# Side-chain substitutions in a minibinder against an OmpA-like domain

The target is an OmpA-like domain-containing protein from Rhodospirillales.

Target sequence: MRRRTLFAAAPILLAAACTSAPPPLPPIAVFFTADSATLEPEALEVVAGAAQRAKATTGPVLVLGFAGPAGGVAYNVALSEARAQQVSDQLVRNGVARERIRIIPRGPVPFESIATESRRVEIRIDG

Starting binder, 65 residues: MYSEEEKLLLKEFRASLRQFEAYMQRLKEQGESPSEIEYAEKAYEKYKKEPVEFFPRRFKKRFLS

Folding the sequences together gives this model.
């Protein structure tokens, strides 16, 4: 099905918009220190809150692992994947169905040279 | 009185603040470079005043405005 779904004036779309789900909630961020994929106690609290929000929904839960360009690219990508996997596993421990969770690698990108930005995982619920 | 959705989002914001405070402390304890610590501290101060960086933009009014 490669057809575009572009249609500008469907009355049903307006009715769906009136009854539509709320706009996407912004991402929840989890931060890691250098060379670590460990979820510290405060990060566990953040993931538990994200899981509580996710359980009130039925859509996908996106787990974005960020990687910076500095140093070894393969190492940074692998570490970002490990961090995202730790967050994903913790969401499951907190009751989010594993089939809802989609890990999305993000990087390396030049913009993400800053440690705090490139060492984070974002959890996006509703989309 | 906050709705149930608003209570959850407020709880998430407060947990995010606690996490970031602990993260900054760990950067210092682990000897992270001064420039990276300064970045994190500036981001934290901005986040406290303008939650857009770490919180739902569409819910900004409901939390802090």

The site spans a target helix running through E42, V46 and R53, a strand carrying A29 and F31, and neighbouring residues around T116. Every structure and binding effect here comes from computational prediction, not measurement.

Each variant is compared with the reference, the best design so far. Substituted residues belong to the binder and their contact partners to the target; other binder residues are identified as such.

## L8M and Y39S

L8 rests against Q52 and R53, while Y39 lies on I114, T116 and E117, hydrogen-bonding to E117. What does this pair do?

Result: It is predicted to diminish binding greatly. M8 keeps only R53, and S39 hardly reaches the target. Losing the ring and its hydrogen bond probably contributes.

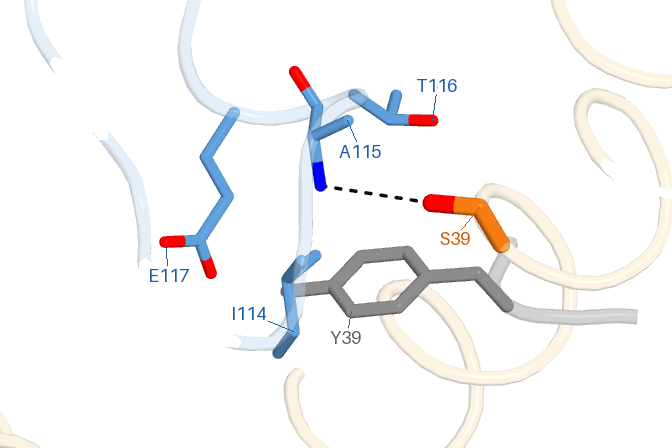
Y39S beside target residues I114 to E117, with the old side chain gray, the new one orange and the target blue. The close-ups each come from a single predicted structure, whose polar contacts are dashed; some don't hold up in repeat predictions, and the text doesn't count them.

## E12L, Q19N and F54W

E12 touches G49 and forms a salt bridge with R53, Q19 hydrogen-bonds to the A29 and F31 backbone, and F54 grazes P27. How does this variant fare?

Result: The predicted effect is negative. The binder shifts, L12 adds I28 and A50, and W54 meets P26. The shorter N19 loses the A29 bond, one possible cause.

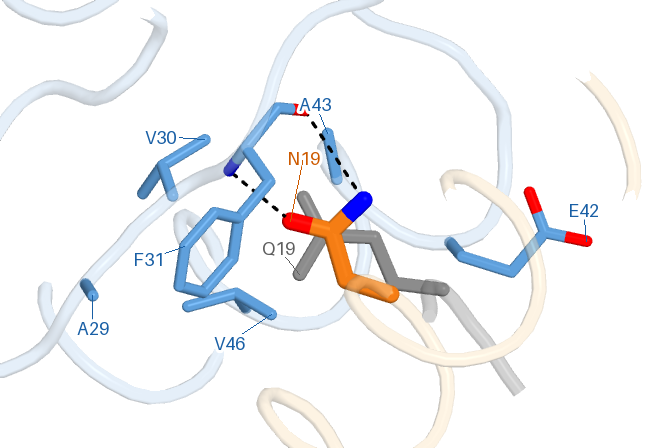
Q19N with target residues A29, F31 and V46.

## R26W

R26 forms salt bridges with E40 and E42. What happens with tryptophan here?

Result: The change is predicted to destabilize the complex severely, leaving no reliable binding arrangement. The salt bridges may matter in this design.

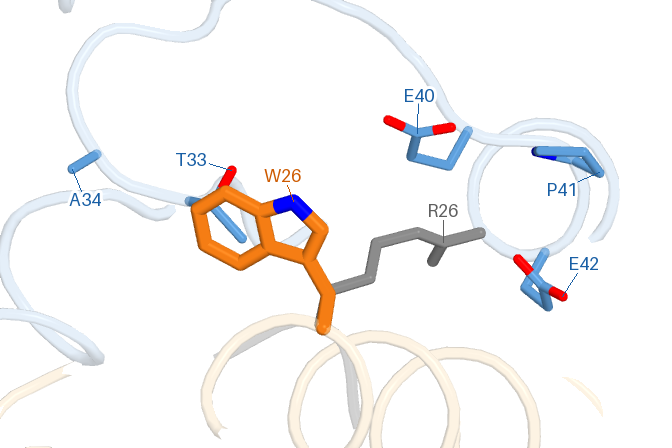
R26W overlaid on the reference pose, near target residues E40 and E42.

## Q30S and E36K

Q30 hydrogen-bonds to T33, and E36 to the A115 backbone. What follows from replacing both?

Result: The predicted effect is strongly negative, and the binder's placement is uncertain. Both bonds may be lost, as serine is shorter and lysine's amine cannot accept a hydrogen bond.

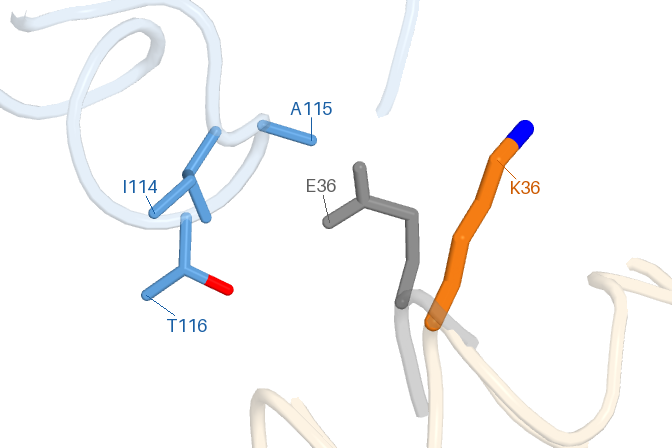
E36K overlaid on the reference pose, near target residues I114 to T116.

## R18F and A22G

R18 pairs with E45, and A22 sits against E42. How does the complex respond?

Result: The pair is predicted to diminish binding sharply, with no dependable pose. Phenylalanine cannot form the salt bridge and glycine tends to loosen helices, so either could be responsible.

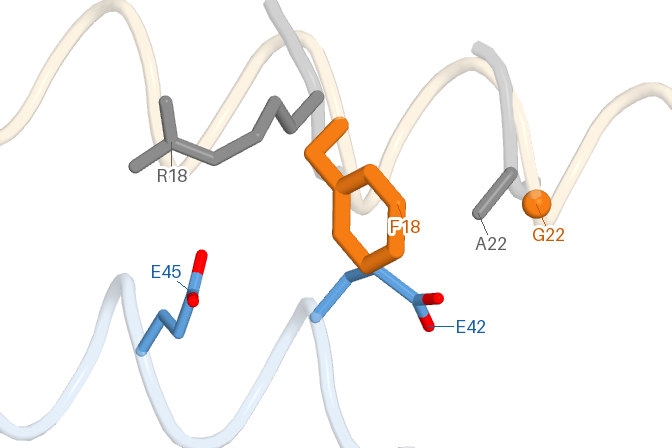
R18F and A22G overlaid on the reference pose, near target residues E42 and E45.

## E12L, L27M and F54W

E12 contacts G49 and R53, L27 brushes T33, and F54 brushes P27. What is their combined effect?

Result: The variant is predicted to boost binding and becomes the reference. L12 covers I28, V46 and G49, W54 meets P26, and M27 only skims T116. The binder's E5 now pairs with R53. Added nonpolar contact plausibly helps.

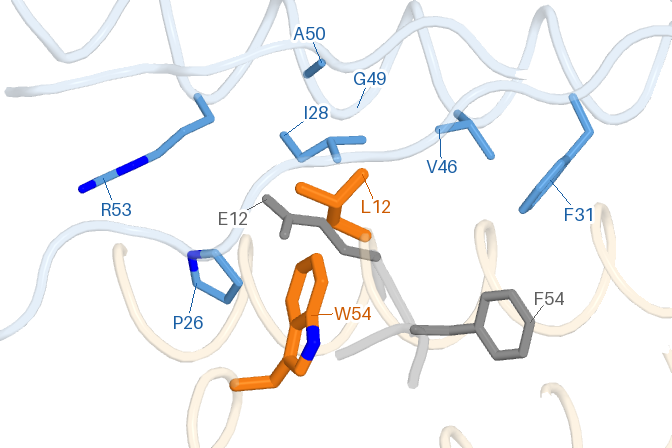
E12L and F54W with target residues P26, I28, V46 and R53.

## M27F, R62K and F63Y

M27 skims T116, while R62 and F63 have no lasting target contact. Do these substitutions matter?

Result: They are predicted to destabilize the complex greatly. F27 presses on R119, the binder shifts, and its Q19 loses the A29 bond. K62 and Y63 make no steady contact, so the new ring is the likeliest cause.

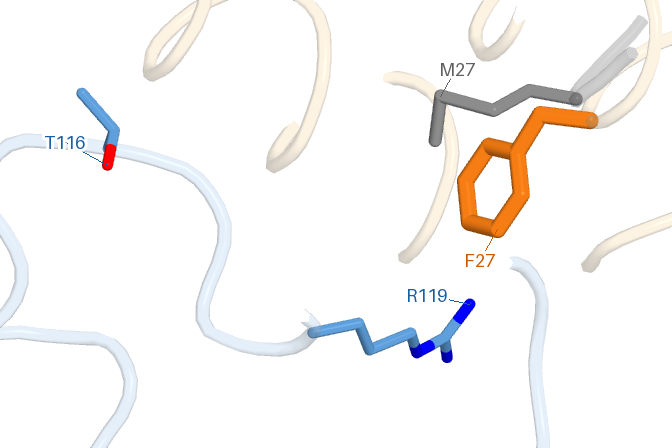
M27F with target residues T116 and R119.

## P51W

P51, in the binder's second helix, has no steady partner. What does tryptophan do there?

Result: It is predicted to stabilize the complex and is carried forward. W51 lies on L25 and P26, and the binder's W54 gains a hydrogen bond to the P23 backbone. The broad ring seems to suit this nonpolar loop, and removing proline may also steady the helix.

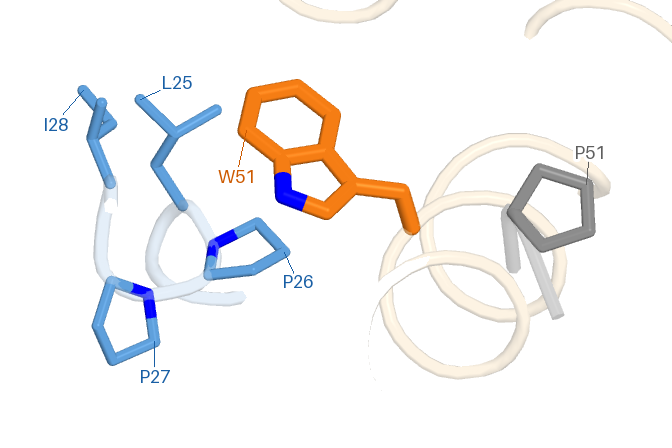
P51W with target residues L25 to I28.

## L12E

L12 contacts I28, V46, G49 and A50. What if glutamate returns?

Result: The predicted effect is negative. E12 regains the R53 salt bridge but gives up that packing, and the binder's E5 loses R53. Covering the nonpolar patch appears more valuable.

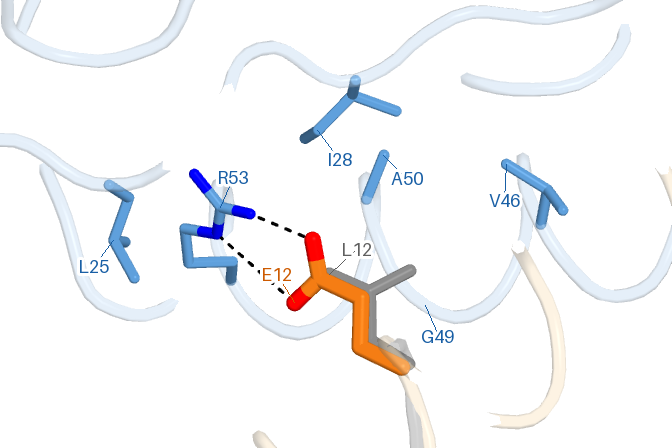
L12E with target residues I28, V46, A50 and R53.

## L9F, Y23T and E32K

L9 touches L25 and R53, Y23 packs against F31 and hydrogen-bonds to T116, and E32 pairs with R119. What do these substitutions bring?

Result: Together they are predicted to diminish binding greatly. F9 keeps only L25, T23 scarcely reaches F31, and K32 has no steady partner. The missing ring and salt bridge probably both contribute.

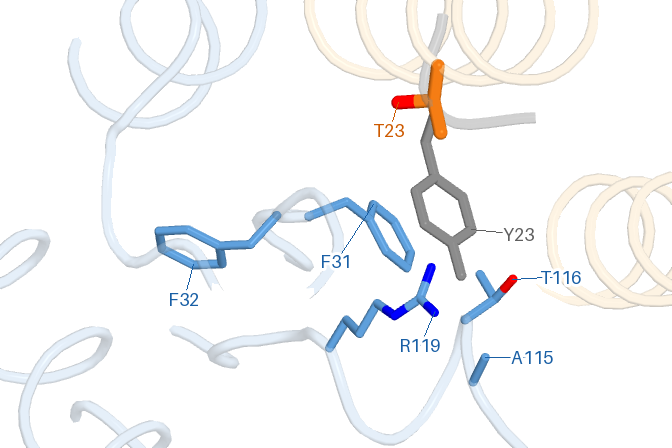
Y23T with target residues F31, T116 and R119.

## A22Y, A40E and Y47F

A22 touches E42, A40 grazes T116, and Y47 rests on A29. How does this set perform?

Result: The predicted effect is strongly negative. Y22 and E40 of the binder hydrogen-bond to target E40 and T116 respectively, but F47 leaves A29 and the binder's Y23 loses T116. The new bonds may come at the expense of better contacts.

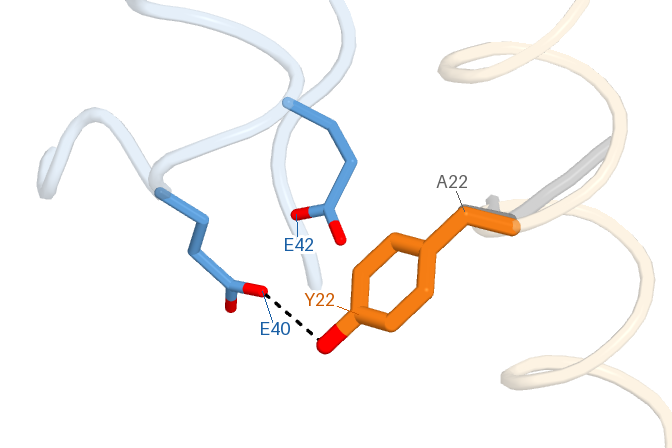
A22Y with target residues E40 and E42.

## Q19N and R26W

Q19 bonds to the A29 and F31 backbone, while R26 touches E40 and pairs with E42. What happens when both change?

Result: The pair is predicted to boost binding and enters the reference. N19 keeps the F31 bond, W26 lies on T33, A34 and R119, and the binder's Y23 gains a hydrogen bond to R119. Each substitution appeared in an earlier losing variant, so their value seems to depend on each other or on the surrounding sequence.

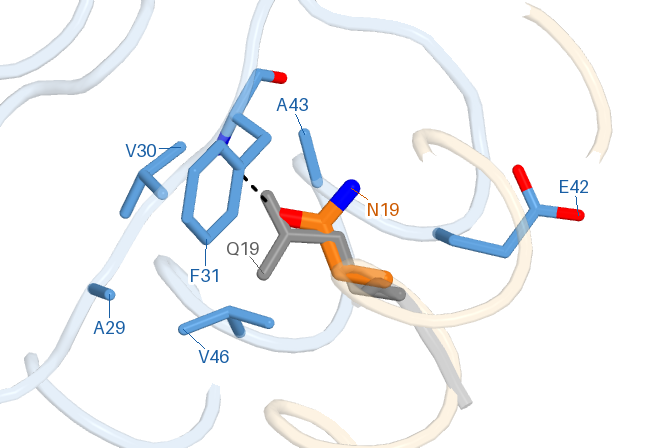
Q19N with target residues A29, F31, E42 and V46.

## R18L, E32A and A40I

R18 pairs with E45, E32 pairs with R119, and A40 sits on T116. What do nonpolar replacements do?

Result: They are predicted to destabilize the complex. Both salt bridges vanish, the likely cost, and the larger I40 only brushes I114 and T116.

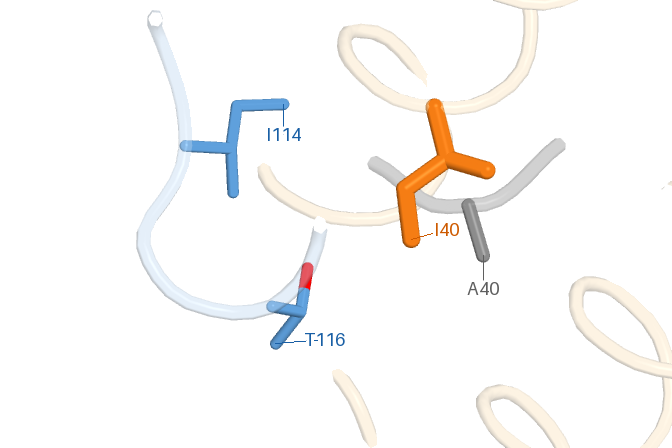
A40I with target residues I114 and T116.

## L12F

L12 covers I28, V46, G49 and A50. How does a ring compare?

Result: It is predicted to diminish binding. F12 touches the same residues, but the binder's L8 and L9 lose R53, suggesting that the extra bulk displaces its neighbours.

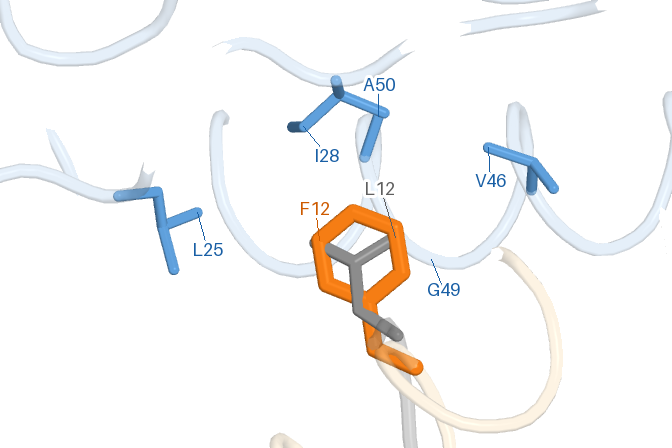
L12F with target residues I28, V46, G49 and A50.

## W26D and W54F

W26 lies on T33, A34 and R119. W54 covers P23 to P26 and hydrogen-bonds to that loop's backbone. What do smaller residues do?

Result: Predicted binding is essentially unchanged, and the reference stays. D26 keeps only T33, while F54 loses the hydrogen bonds but still covers P24 to P26. Neither tryptophan appears indispensable, though opposing effects could cancel.

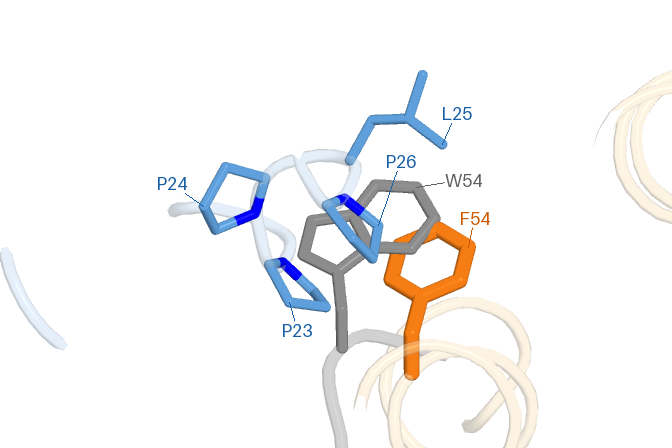
W54F with target residues P23 to P26.

## L8A, L12M and M27R

L8 touches Q52 and R53, L12 covers the patch around V46, and M27 skims T116 and R119. How does this combination fare?

Result: It is predicted to destabilize the complex severely, and the binder shifts. M12 keeps leucine's partners, but A8 hardly reaches Q52 and R27 sits near R119. Lost packing and charge repulsion are plausible causes.

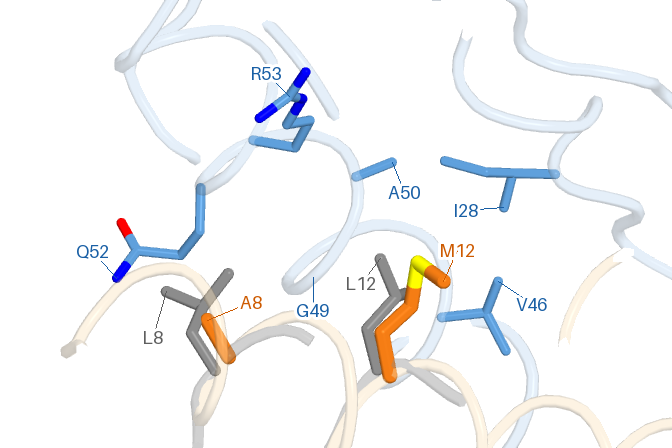
L12M and L8A with target residues I28, V46, Q52 and R53.

## E32K, E36D and W51Q

E32 pairs with R119, E36 bonds to the A115 backbone, and W51 covers L25, P26 and I28. What is the outcome?

Result: The predicted effect is strongly negative. K32 loses the salt bridge, the shorter D36 loses the hydrogen bond, and Q51 merely grazes P26 and I28. Any of these losses could contribute.

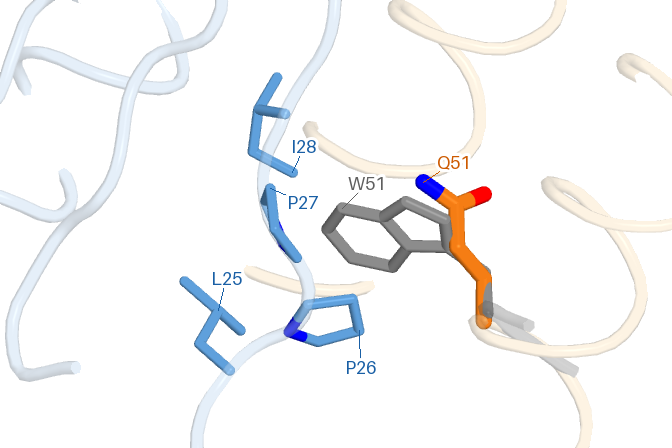
W51Q with target residues L25 to I28.

## A22M

A22 sits against E42. What does a longer side chain do?

Result: The predicted effect is neutral, so the reference stands. M22 also reaches target E40, but nonpolar contact with acidic residues probably offers little.

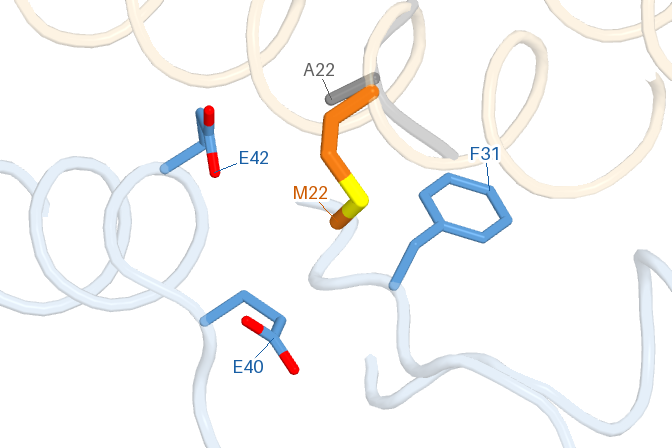
A22M with target residues F31, E40 and E42.

## What this target wants from a binder

The best design carries E12L, Q19N, R26W, L27M, P51W and F54W. It has a confidently modelled interface and is predicted to bind far better than the starting design.

Final binder: MYSEEEKLLLKLFRASLRNFEAYMQWMKEQGESPSEIEYAEKAYEKYKKEWVEWFPRRFKKRFLS

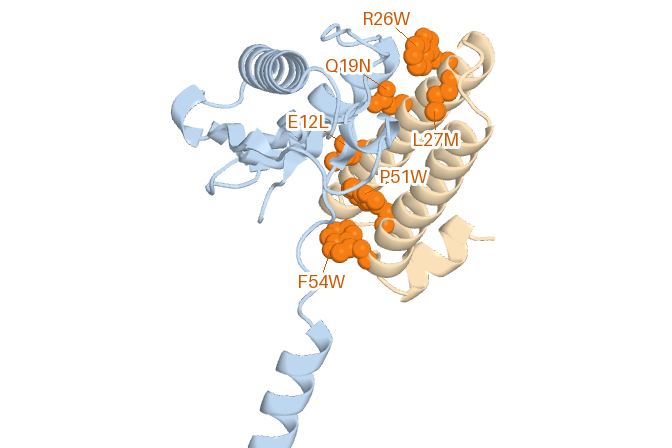
The final complex, with the target pale blue, the binder pale orange and side chains that differ from the start as orange spheres.

The predictions favor nonpolar coverage at two binder positions tested singly: leucine at 12, over target I28, V46, G49 and A50, and tryptophan at 51, over target L25, P26 and I28. At 54, either tryptophan or phenylalanine appears able to cover the proline-rich loop. Asparagine at 19, bonded to the target's F31 backbone, is favored together with tryptophan at 26, though only in the later background.

Evidence from combined substitutions suggests keeping the binder's L8 against target Q52 and R53, and its Y23 and Y39 around target T116, where they supply both packing and hydrogen bonds. It also favors the binder's R18 opposite E45, E32 opposite R119, and E36 within reach of the A115 backbone.

The predictions disfavor glutamate or phenylalanine at binder position 12 and, less certainly, phenylalanine at 27 or positive charge at 27 and 32, near target R119. Position 22 accepts alanine or methionine, while glycine and tyrosine appear there only in variants predicted to bind much more weakly.